Designing a nanobody against a Cytophagales response regulatory domain-containing protein

The site on this target, a response regulatory domain-containing protein from Cytophagales, mixes nonpolar side chains with charged and polar groups across helices, strands and loops. A binder has to fit that uneven surface while making up for the water it strips from any polar group it covers. Everything said here about structures and binding comes from computed predictions, with nothing measured.

Target sequence: MPSISCTLLVDDDDTTNYLNQRLLQRMAVTDTVLVAGNGQEALDLLHTHCEQPTSPTCPTLILLDMKMPRMNGFEFLRAYAQRPPLQNPAVVIIMLTTSLNAQDVSRMQDLPIAGFLTKPLTREKMENILHEHFTAPS

Starting nanobody (VHH) sequence: QLQLVESGGGLVQAGGSLRLSCTASGSTYWMGWFRQGPGKEREFVAVIFNIEGSIYYVDSVKGRFTISRDNAKNTLYLQMNSLKSEDTAVYYCAARGRVGGETSLYWGKGTRVTVSS

Residues are numbered sequentially along each chain, without an antibody numbering scheme. Every substitution is in the binder, and each step is made from, and compared with, the best design so far. The starting design has no reliably predicted position on the target.

The first step, E52L, is disfavored by the calculation. It trades a carboxylate for a nonpolar branch, but neither version settles into a trustworthy pose, so contacts cannot explain the difference. The binder keeps E52.

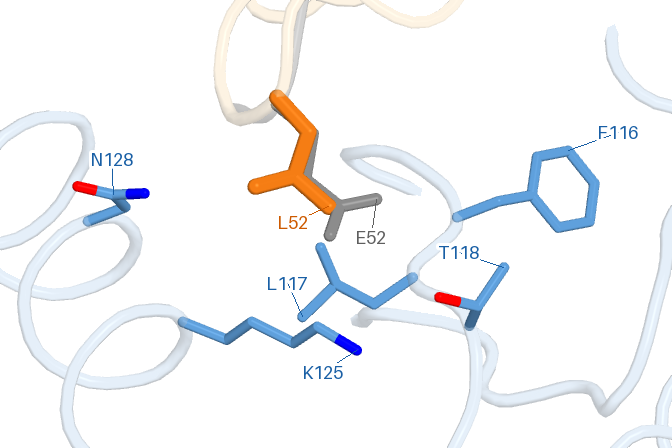
E52L is shown with the old side chain in gray, the new one in orange, and target F116, L117, T118, K125 and N128 in blue. Only one of the repeated predictions is pictured each time, with dashes for its possible hydrogen bonds; the discussion ignores those that don't recur across predictions.

F49L leaves the score about where it was. An aromatic ring gives way to a smaller aliphatic group, and the binder's placement stays uncertain, so the step says little about what this position needs. The starting design stands.

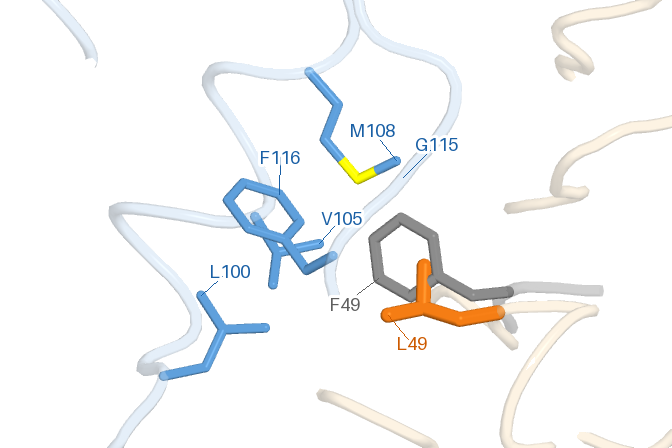
F49L is shown with target L100, V105, M108, G115 and F116.

S54Q is predicted to strengthen binding. The nanobody now takes a well-defined pose, in which Q54 hydrogen-bonds to the backbone of target F116, a strand residue. Glutamine reaches farther than serine and may span a gap that the short hydroxyl cannot. This variant becomes the best design so far.

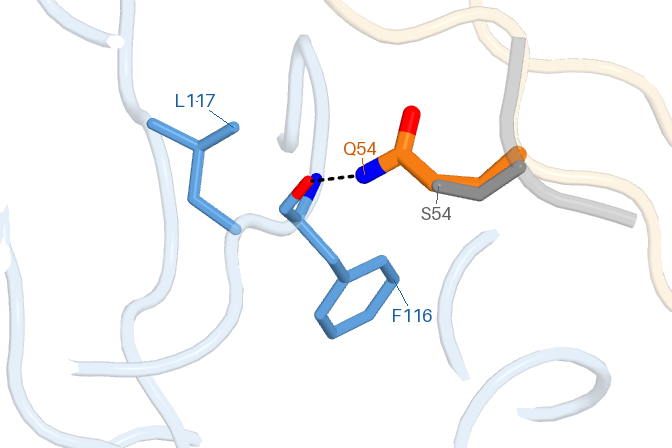
S54Q is shown with target F116 and L117.

With I51S, the design is far inferior by the score. Binder I51 rests against target I94 and L117 on the strands and N128 and H133 on a helix, whereas the serine variant cannot be placed reliably. A small polar side chain probably leaves this partly nonpolar patch unfilled. I51 is retained.

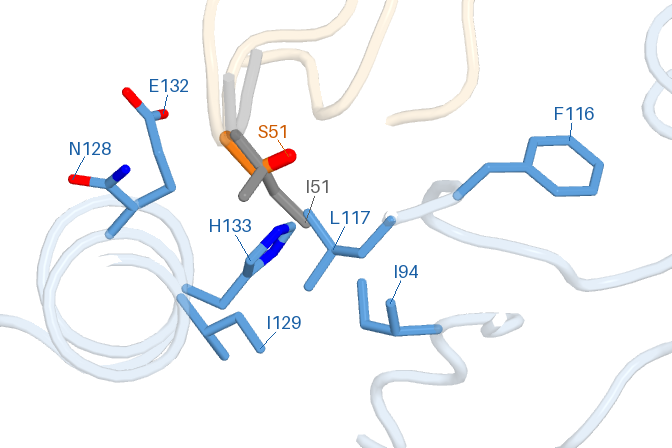
I51S is shown with target I94, F116, L117, N128, I129, E132 and H133.

R98M is strongly favored by the calculation. Binder R98 lies against target loop residue A90 and hydrogen-bonds to its backbone; methionine keeps the contact and gives up the bond. Elsewhere, target M108 loses its contact with binder F49 and meets binder F34 and F44. An uncharged chain may be cheaper to bury beside alanine, and the altered packing around target M108 may also contribute. M98 is carried forward.

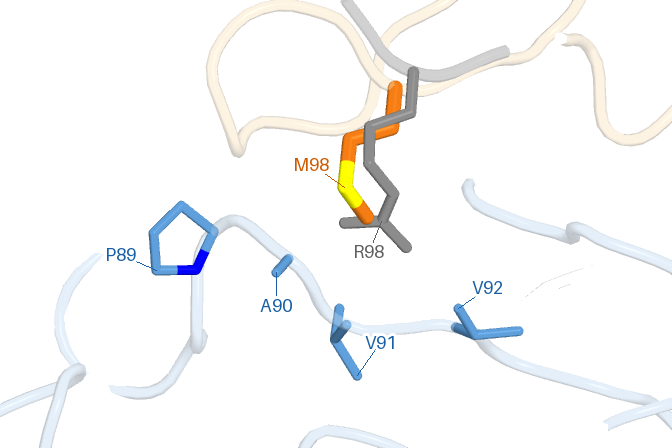
R98M is shown with target P89, A90, V91 and V92.

Made together, Y29F and I51L are predicted to strengthen binding. Binder F29 keeps the tyrosine's contacts with target A114 and H133 and adds V92. Binder L51 still touches target I94, L117 and N128, but exchanges H133 for I129 and E132. Dropping a hydroxyl may suit the nonpolar neighbors of the ring, and moving a branch may improve the fit against the helix, though neither effect is isolated. Both substitutions are kept.

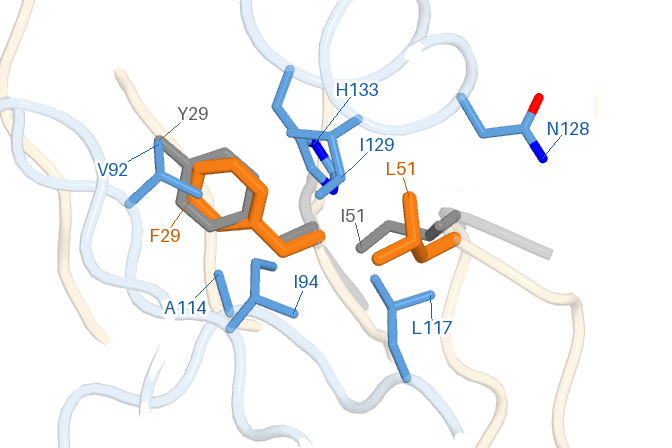
Y29F and I51L are shown with target V92, I94, A114, L117, N128, I129 and H133.

The pair W30Q and F49M is predicted to weaken binding greatly. Beforehand, binder W30 contacts target M108 and A114 and hydrogen-bonds to the backbone of I113, while binder F49 covers target V105, G115 and F116. Afterward, no dependable pose remains. The flexible replacements plausibly lack the broad, rigid surfaces of the rings, but either substitution could account for most of the loss. Both are discarded.

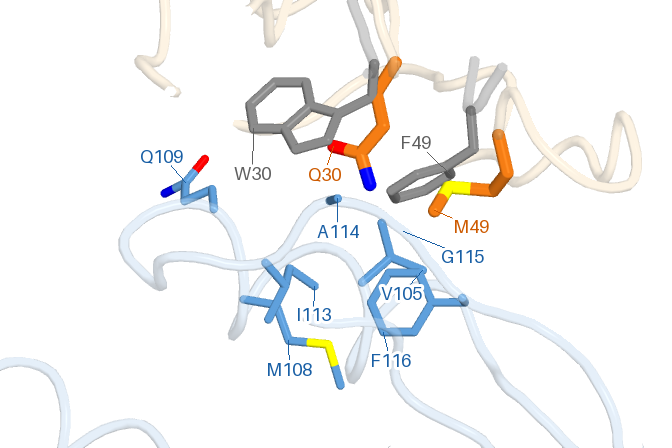
W30Q and F49M are shown with target V105, M108, Q109, I113, A114, G115 and F116.

N50S with G53N gives a design that is superior by the score. Binder N50 only grazes target E132, and S50 grazes E132 and H133; position 53 makes no consistent contact in either form. Binder F49 gains target A114, while binder L51 loses target E132 and binder L105 loses its packing against target Q109. These small shifts do not clearly explain the gain or assign it to either substitution. Both enter the best design so far.

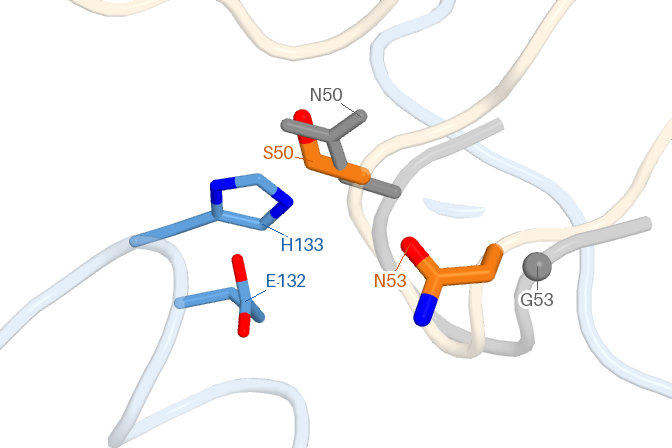
N50S and G53N are shown with target E132 and H133.

T103N leaves predicted binding essentially unchanged. Both residues form a backbone-to-backbone hydrogen bond with target P89. Threonine also bonds to the P89 backbone and touches target A90, whereas asparagine bonds to the backbone of target V91. This looks like an even trade along the target loop, and T103 stays.

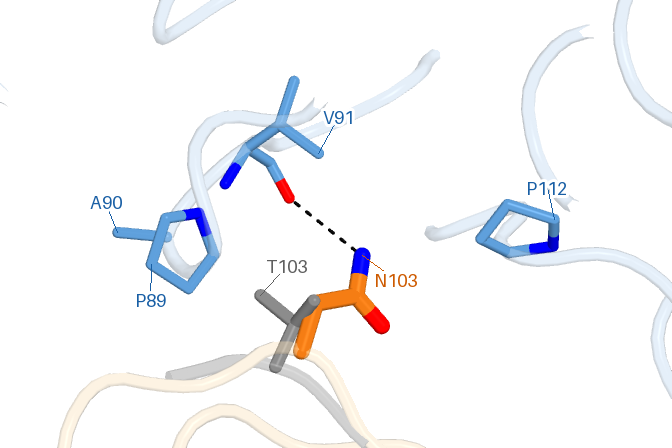
T103N is shown with target P89, A90, V91 and P112.

The calculation is about indifferent to E102R. Glutamate and arginine each lie against target P89, which suggests that the contact relies on the methylene groups they share more than on charge. The binder keeps E102.

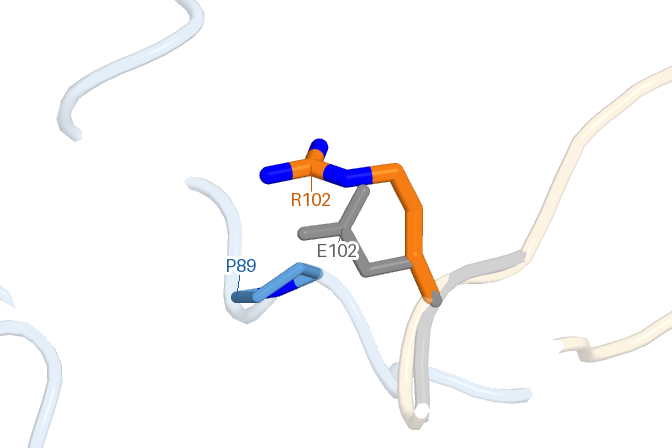
E102R is shown with target P89.

Combining L51H and E102F is strongly disfavored by the calculation. Binder L51 sits among target I94, L117, N128 and I129, and binder E102 touches target P89, but the variant has no reliable placement. Given the results for I51S and E102R, a polar imidazole at position 51 is the likelier cause, although phenylalanine at 102 is not tested alone. Neither is adopted.

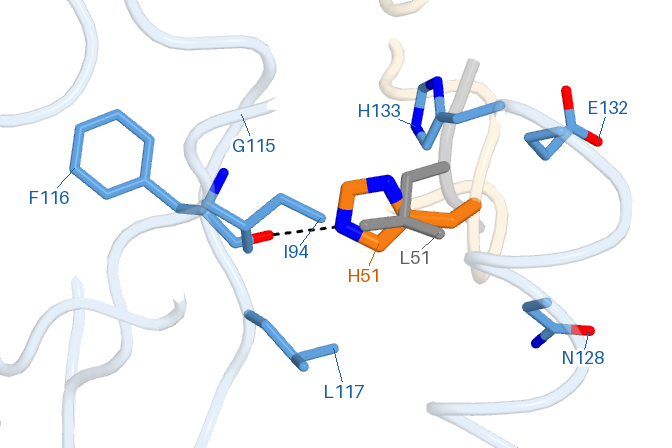
L51H is shown with target I94, G115, F116, L117, N128, E132 and H133.

F49R together with E52T is far inferior by the score. In the best design so far, F49 lies across target V105, A114, G115 and F116, and binder E52 touches target L117 and hydrogen-bonds to N128. With the substitutions, the pose becomes uncertain. Putting a charge on a nonpolar patch could be costly, as could shortening the side chain that reaches target N128, and this step cannot separate the two. The binder retains F49 and E52.

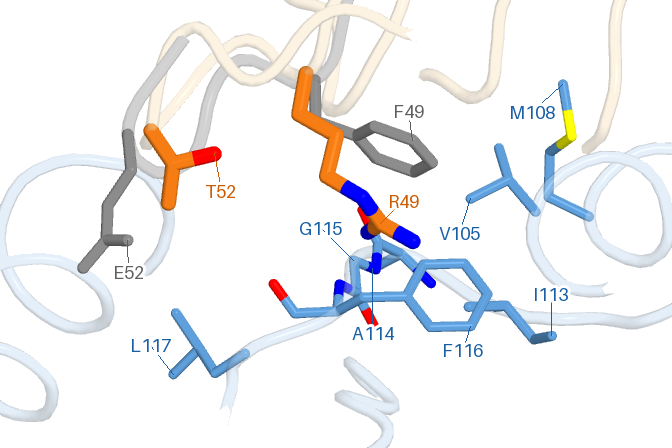
The F49R and E52T variant is laid onto the earlier design's pose, with target V105, M108, I113, A114, G115, F116 and L117.

G100D makes no appreciable difference to predicted binding. Neither glycine nor aspartate touches the target consistently, so the added carboxylate probably stays in water. The substitution is not carried forward.

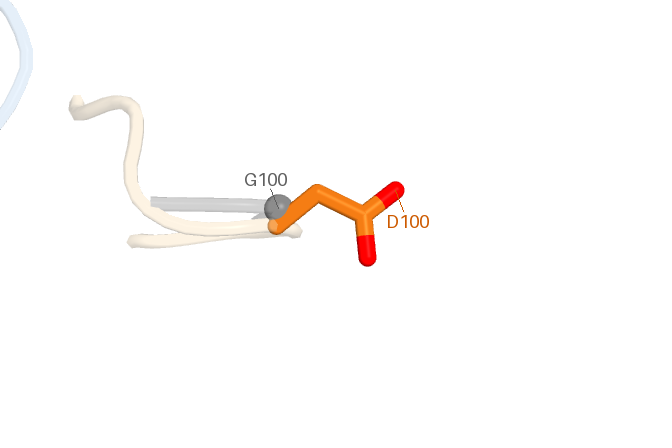
G100D is shown with no target residue close enough to be drawn.

L105Y is predicted to weaken binding sharply. Leucine only brushes target Q109, while tyrosine lies against target Q109 and L111 and hydrogen-bonds to the backbones of M108 and L111. Binder F44 also gains target V105. However, binder F49 loses target A114, and the hydrogen bonds from binder E52 to target N128 and from binder R96 to the target L111 backbone disappear. The larger ring may compete with R96 and shift the binder, so that new local contacts come at the expense of the wider interface. L105 remains.

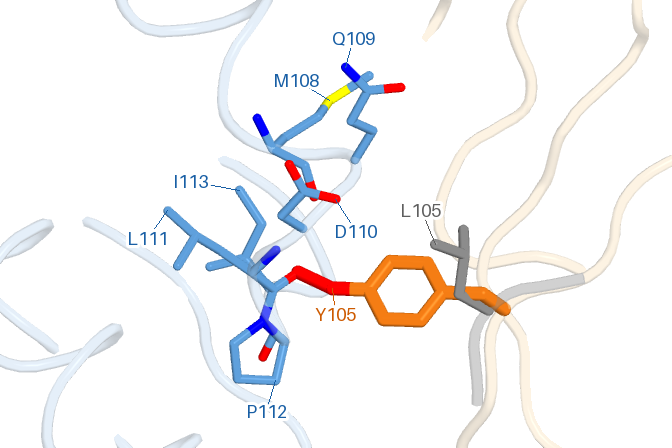
L105Y is shown with target M108, Q109, D110, L111, P112 and I113.

Y56M comes out roughly level by the score. Methionine keeps the tyrosine's contacts with target L100 and V105 and adds N101 and A102. Binder F44 gains target A102 and V105, binder F49 trades target A114 for M108, and binder Q54 loses its bond to the target F116 backbone. The extra packing and the lost bond may offset each other. Y56 is kept.

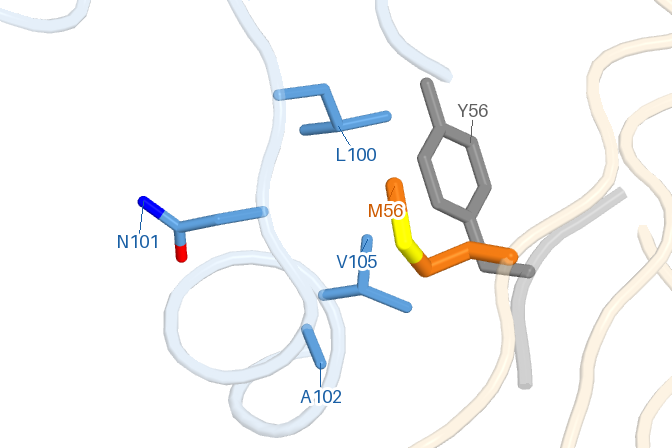
Y56M is shown with target L100, N101, A102 and V105.

The best design overall carries Y29F, N50S, I51L, G53N, S54Q and R98M. It is far superior to the start by the score, and its interface is predicted with confidence.

Final sequence: QLQLVESGGGLVQAGGSLRLSCTASGSTFWMGWFRQGPGKEREFVAVIFSLENQIYYVDSVKGRFTISRDNAKNTLYLQMNSLKSEDTAVYYCAARGMVGGETSLYWGKGTRVTVSS

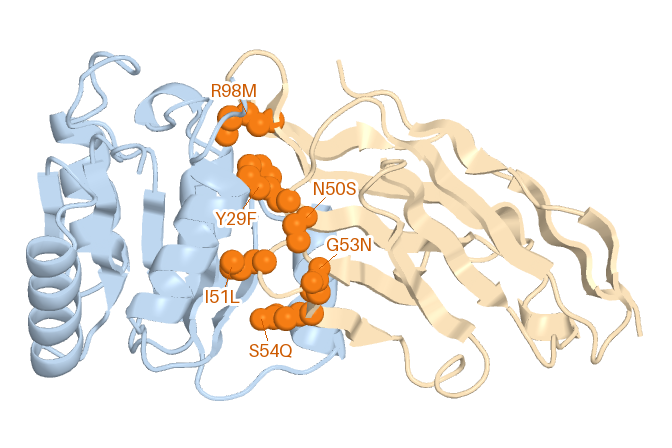
The whole final complex is shown with the target in pale blue, the binder in pale orange, and side chains that differ from the start as orange spheres.

The predictions favor a binder that covers this target's nonpolar patches with aromatic and aliphatic side chains. Binder position 51 suits a branched hydrocarbon against target I94 and L117, and position 98 does much better with methionine than arginine beside target A90. Binder F29 meets target V92, A114 and H133; binder F49 and Y56 share target V105; and binder W30, F34, F44 and V47 gather around target M108. Hydrogen bonds in the modelled interface go mostly to the target backbone, from binder W30 to I113, Q54 to F116, R96 to L111 and T103 to P89, while binder E52 bonds to target N128.

Binder positions 56, 100, 102 and 103 tolerate the single substitutions tried, without predicted gain. The calculations argue against a polar residue at 51 and tyrosine at 105 and, on the evidence of paired substitutions, against trading away the rings at 30 and 49. They also favor keeping glutamate at 52. Added contacts alone do not ensure stronger predicted binding, especially when existing ones are lost in exchange.